How does a binder grip a helical surface where greasy and aromatic side chains lie among charged and polar ones? It has to cover the first kind without burying the second unpartnered. That is the problem posed by this site on LYR motif-containing protein 2 from Zygoptera, and the binder here is a nanobody. All the structures and outcomes below are predicted by a model, and none has been measured.

Target sequence: MAGKITPTLSLKQFMMRKQVLGLYRSILRTIREVPGEKNKKELKDWVRADFRSNMHVIDENAVKVLLQHGKTFQEELRRSLSMSR

Starting nanobody: QVQLQQSGGGLVQAGGSLRLSCAASGRTSSIKDIGWFRQAPGKEREFVGGILLIINMKTYADSVRGRFTISRDDAKATVYLQMNSLKPEDTAVYYCATGKRLLGYRSPDGMDIWGQGTQVTVSS

Residues are numbered sequentially along each chain, not by an antibody scheme. At the start, the nanobody's CDR1 rests on target W46, CDR2 stretches from target N39 to S80, and CDR3 lies across the target's W46, D50 and F73. Every change is to the nanobody, and each mutant is made from and compared with the working design, the best so far.

What does G104->F do in CDR3? The mutant ranks higher and becomes the working design. Glycine only grazes target H69, whereas phenylalanine covers the target's V65, L66 and H69. The new nonpolar contact apparently outweighs two losses: a backbone hydrogen bond from binder L103 to target H69, and a salt bridge from binder R106 to target E76.

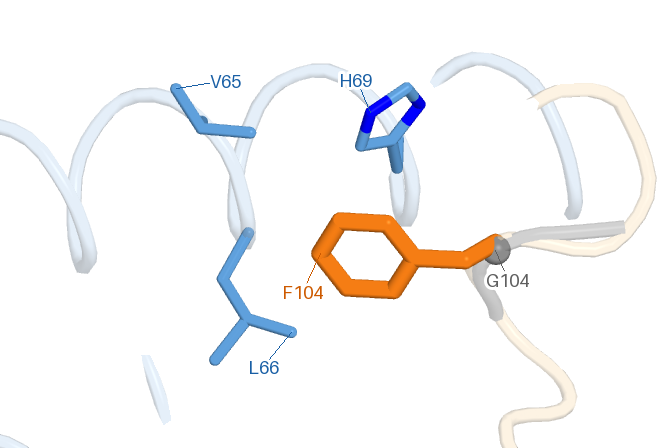
G104->F, with the old side chain in gray, the new one in orange and target V65, L66 and H69 in blue. In every panel, a dashed line is a polar contact in that particular model; the text follows the consensus of the predictions, so the two can differ.

How does R101->F fare in the same loop? It ranks lower. Arginine merely brushes target D50 and N54, and the ring settles against D50 and S53. Binder L103 gains a backbone hydrogen bond to D50, but binder L52, K100 and L102 lose contacts with target F73, W46 and V47 respectively. In this setting, the ring seems to cost its neighbors more than it adds.

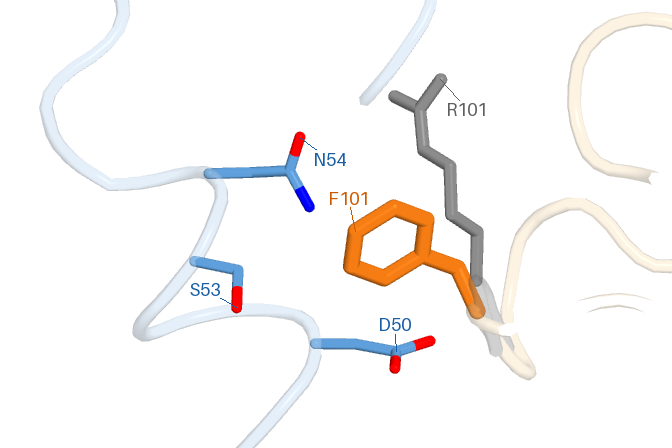
R101->F beside target D50, S53 and N54.

What follows from I55->L in CDR2 with R101->H and L103->P in CDR3? The mutant is far inferior by the score, and the model cannot place it reliably. Binder L103 had been lodged among the target's Y24, L66, H69, G70 and F73. Proline would shorten that reach and constrain the backbone, making it a plausible but unproven cause.

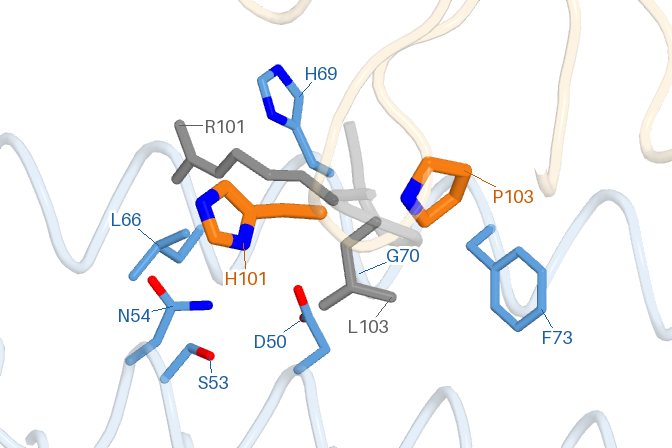
L103->P and R101->H, with target residues including D50, L66, H69 and F73.

And K32->F in CDR1, together with I54->F and F104->I? This ranks much lower, with no dependable binding geometry. The original residues touched target W46, the stretch around N39 and E42, and the V65, L66 and H69 patch, respectively. All three contacts are altered at once, so the blame cannot be assigned.

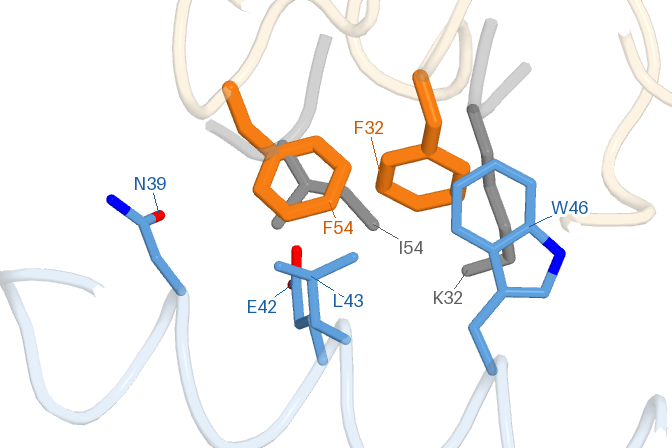
I54->F and K32->F near target N39, E42, L43 and W46.

Where do D33->H, L52->I and L102->V, one in each CDR, leave the design? It is superior by the score, and all three are carried forward. The partners hardly differ: binder 33 still meets target W46, 52 meets F73, and 102 meets W46, V47, D50 and F73, though without its backbone hydrogen bond. Removing a charge beside tryptophan might help, as might stiffer, beta-branched side chains, but the contacts do not explain the gain.

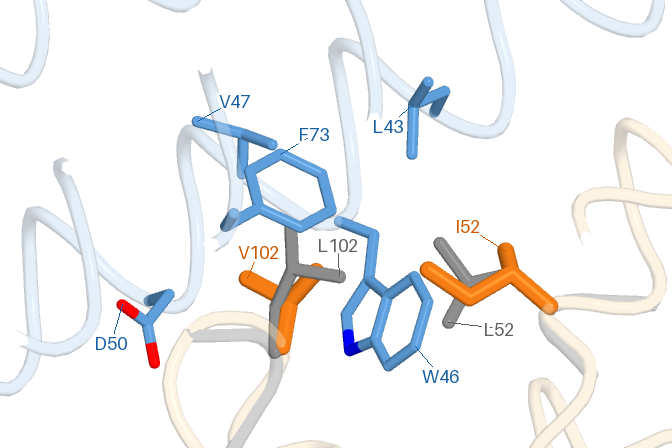
L102->V and L52->I, with target residues including W46, V47, D50 and F73.

What happens with I52->F, F104->V and R106->E? The ranking drops steeply. Binder F52 adds contact with target W46, but V104 keeps only target H69, giving up V65 and L66. Binder E106 also puts a negative charge where arginine skimmed target E76. Lost coverage and an unsuitable charge could both contribute.

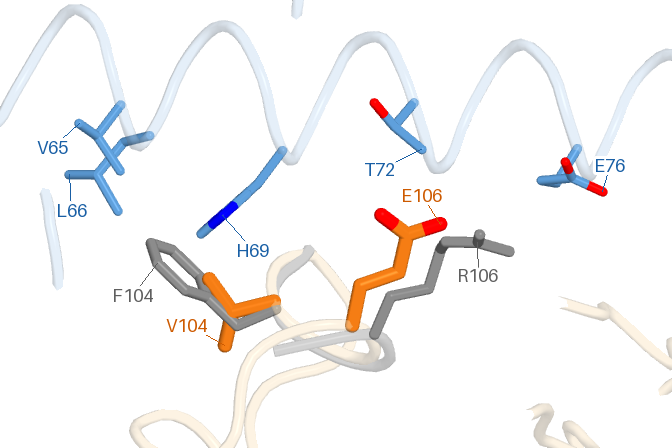
F104->V and R106->E near target V65, L66, H69, T72 and E76.

How do three CDR3 changes, G99->Y, L103->I and Y105->M, compare? Together they rank lower. Binder Y99 gets no more than a glancing touch of target W46, and M105 keeps target F73. Binder I103 leaves the target's Y24, I27 and G70 for D50 and F51. Meanwhile CDR2 loses side-chain contact with target N39, L43 and W46, which may outweigh the new backbone hydrogen bonds to D50.

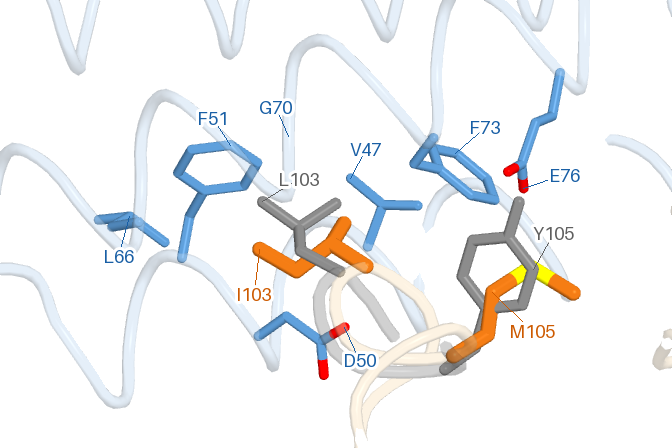
L103->I and Y105->M, with target residues including D50, F51 and F73.

What if V102->L and F104->G restore two starting residues? The result is inferior by the score. Leucine keeps valine's partners, and backbone hydrogen bonds to target D50 and H69 return. Glycine, however, withdraws the ring from the target's V65, L66 and H69, the likelier cost given what adding that ring did on its own.

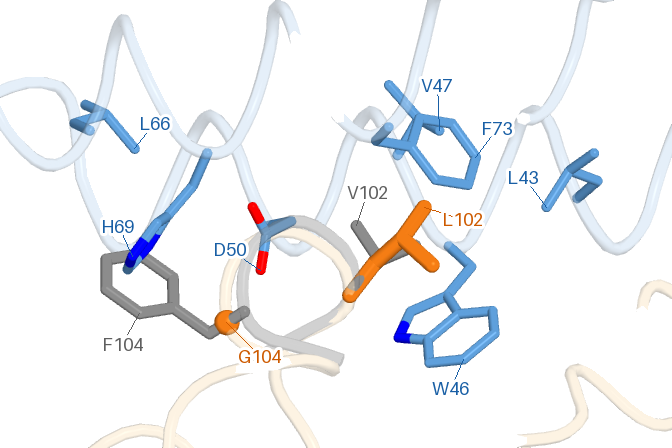
V102->L and F104->G, with target residues including W46, D50, H69 and F73.

Suppose I52->L joins V102->L and F104->G: what then? The mutant ranks far lower. The ring's contacts vanish as before, and binder 52 now leans on target W46 instead of F73. Only that position differs from the previous mutant, so isoleucine is favored over leucine in this background, perhaps because it stays against F73.

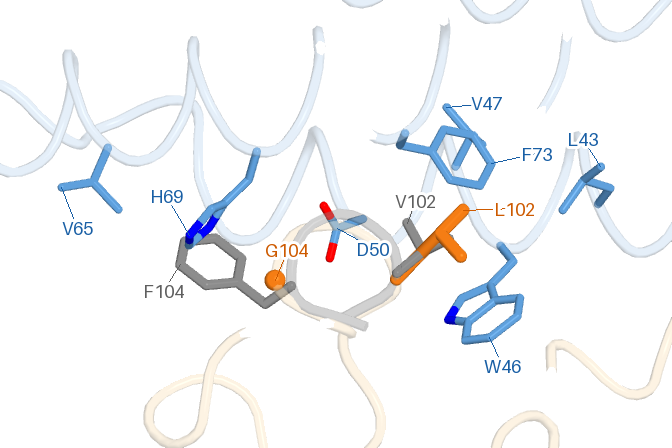
V102->L and F104->G, with target residues including W46, V65, H69 and F73.

What is the effect of H33->L, R101->G and V102->F? They lower the ranking. Binder L33 stays on target W46, G101 makes only faint contact, and F102 extends to target Y24 and I27. As it does, binder L103 loses target I27 and G70, and binder I52 loses F73. The larger ring may simply take room from a neighbor, although its effect is not isolated.

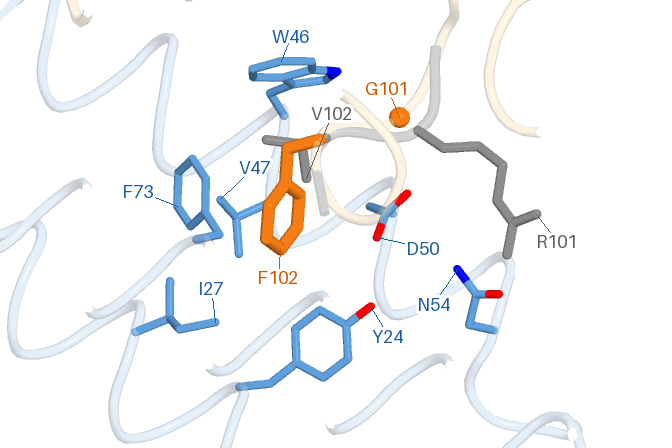
V102->F and R101->G, with target residues including Y24, I27, W46 and F73.

How about I54->V, F104->Y and R106->K? The ranking is essentially unchanged, and the working design stays. Tyrosine covers the same target patch as phenylalanine, and lysine forms a salt bridge with target E76. Valine trades target W46 for L43 and loses the backbone hydrogen bond to N39. These conservative changes may each be harmless, or may cancel.

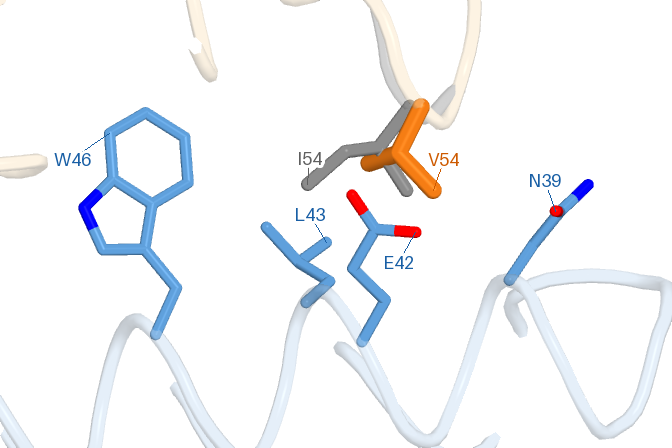
I54->V beside target N39, E42, L43 and W46.

What comes of R101->Y with Y105->F? This pair ranks higher, and both enter the working design. Binder Y101 lies along target D50, S53 and N54, where arginine had little contact, and F105 touches target E76 as well as F73. The loop resettles: binder V102 gains a backbone hydrogen bond to D50 and L103 reaches target V47, while binder H33 and K100 let go of W46. A ring at 101 ranked lower earlier, so the gain may depend on F105, the intervening changes or both.

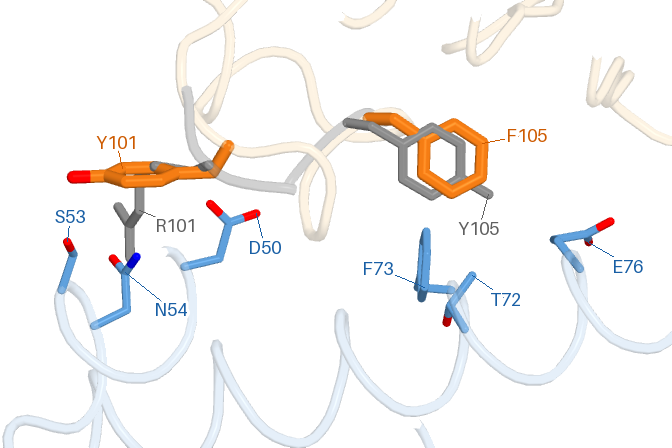
R101->Y and Y105->F, with target residues including D50, S53, N54, F73 and E76.

What does L103->F do alone? By the score, it is greatly inferior. Leucine now sits against the target's V47, D50, F51 and F73, with a backbone hydrogen bond to D50. Phenylalanine keeps F73 but otherwise moves to Y24, I27, L66, H69 and G70, and binder Y101 and F104 both lose target N54. Leucine once occupied that region too, so the trouble is probably the ring's bulk shifting the loop.

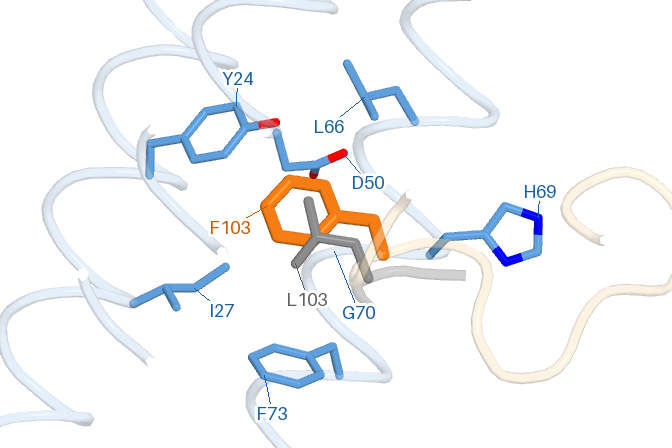
L103->F among target Y24, I27, D50, L66, H69, G70 and F73.

Where does the combination of T59->L, L103->H and F104->Y rank? Far below the working design, and its placement on the target is uncertain. Binder T59 had rested against target E76, and Y104 was tolerated in an earlier mutant. A polar histidine in leucine's largely greasy seat is a reasonable suspect, though the change at 59 cannot be excluded.

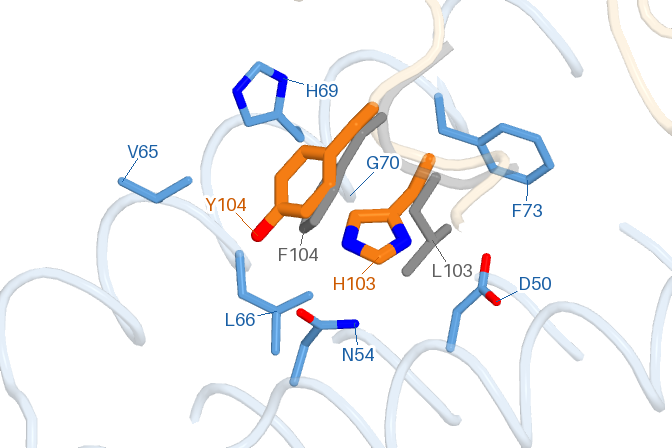
L103->H and F104->Y, laid onto the earlier design's pose, with target residues including D50, L66, H69 and F73.

What about T59->K by itself, in CDR2? It ranks much lower. Lysine keeps threonine's contact with target E76 and adds a salt bridge, while framework R65 is no longer close to the like-charged target R79. Both look favorable, so the contacts leave this drop unexplained.

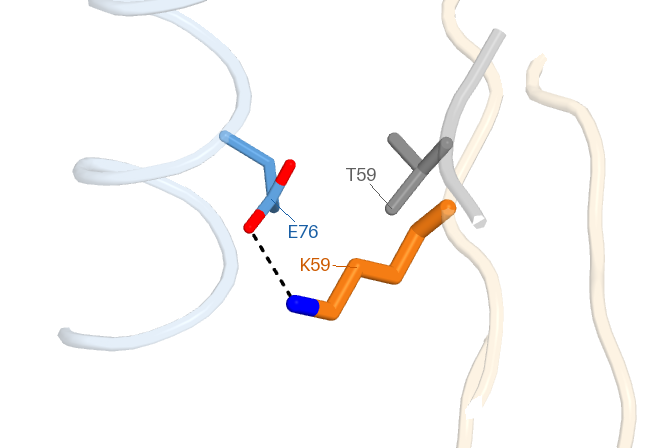
T59->K beside target E76.

How do I52->P and Y101->F perform together? They rank far lower. Binder P52 has no lasting contact with the target, where isoleucine had met F73, although binder M57 now reaches that ring. Binder F101 holds target D50 and S53, but both it and binder F104 lose target N54.

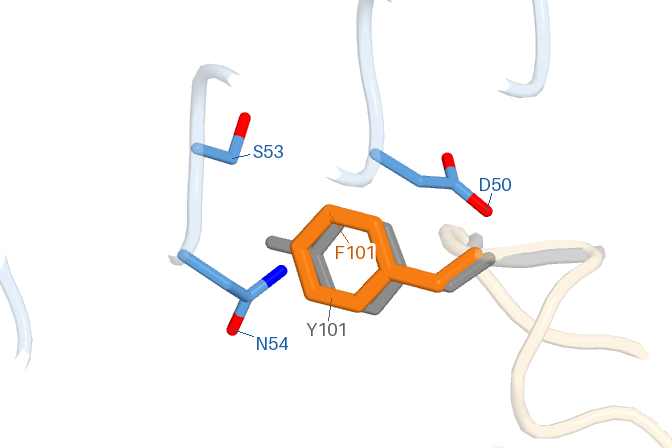
Y101->F near target D50, S53 and N54.

And Y101->F on its own? It ranks about level, so the working design keeps tyrosine. Phenylalanine meets the same target residues, D50, S53 and N54, suggesting that the hydroxyl adds little. This also traces the previous drop to I52->P, which probably distorts CDR2 as well as giving up target F73.

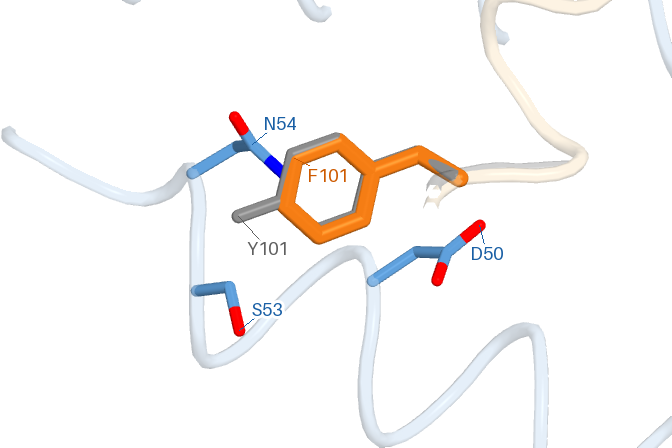
Y101->F against target D50, S53 and N54.

What do I54->V and F104->H yield? The mutant is markedly inferior by the score. Valine preserves all of isoleucine's contacts. Histidine hydrogen-bonds to target H69 but abandons target N54 and L66, and binder Y101 and V102 lose target N54 and F73 respectively. Position 104 is the likelier cause, with a polar bond seemingly a poor substitute for broad ring contact.

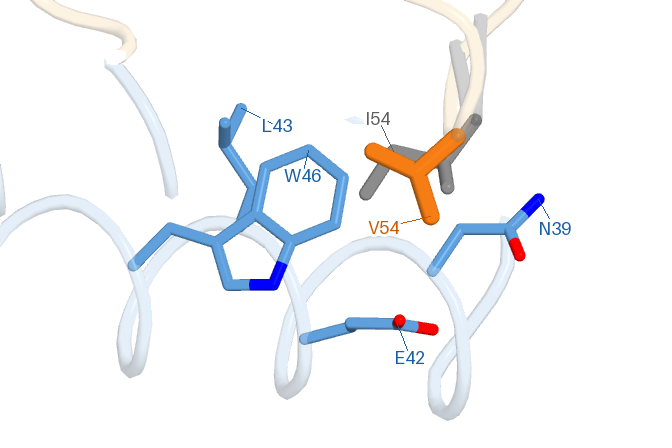
I54->V with target N39, E42, L43 and W46.

How does K32->R with F104->I turn out? It ranks far lower. Arginine lies against target W46 as lysine did, but isoleucine retains only H69 of the ring's three target partners. Binder I54, Y101 and V102 each lose a contact too. Although the changes are not separated, the pattern suggests that a greasy side chain at 104 also needs a ring's reach.

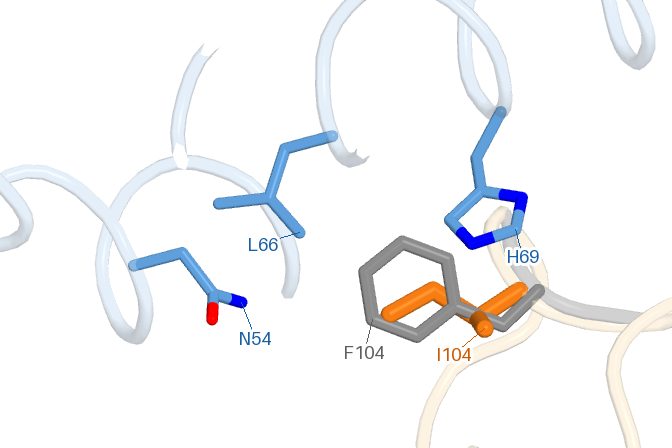
F104->I near target N54, L66 and H69.

The best design overall carries D33->H, L52->I, R101->Y, L102->V, G104->F and Y105->F. It ranks far higher than the start, and its interface is predicted with confidence.

Final nanobody: QVQLQQSGGGLVQAGGSLRLSCAASGRTSSIKHIGWFRQAPGKEREFVGGIILIINMKTYADSVRGRFTISRDDAKATVYLQMNSLKPEDTAVYYCATGKYVLFFRSPDGMDIWGQGTQVTVSS

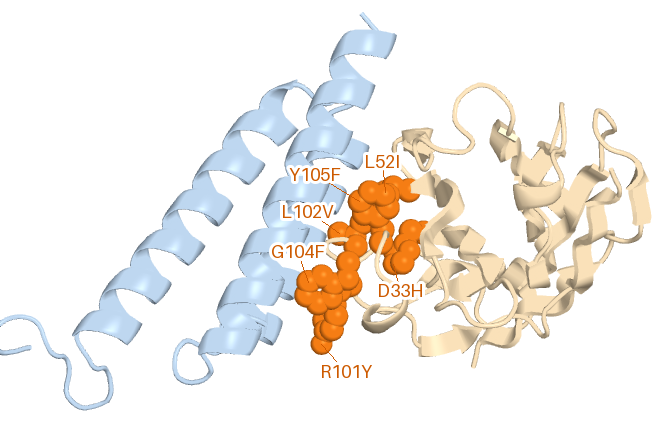
The whole final complex, with the target in pale blue, the binder in pale orange and the side chains that differ from the start as orange spheres.

What, then, does this target want? The predictions favor a CDR3 that wraps the target's W46 and F73 in nonpolar side chains while offering backbone hydrogen bonds to D50. In the best design that means valine at binder 102, leucine at 103 and phenylalanine at 105. They also favor a large ring at 104 over target L66 and H69 and, in this final setting, tyrosine or phenylalanine at 101 along target D50, S53 and N54. In CDR2, the preferred arrangement has isoleucine at 52 against target F73, a branched aliphatic residue at 54 by N39 and L43, and threonine at 59 by E76, which binder R106 also pairs with.

The predictions argue against proline at 52, phenylalanine at 103 and lysine at 59, and, less directly, against other replacements at 103 and smaller or more polar residues at 104. On this surface, an extra salt bridge or hydrogen bond is no guarantee of a higher ranking.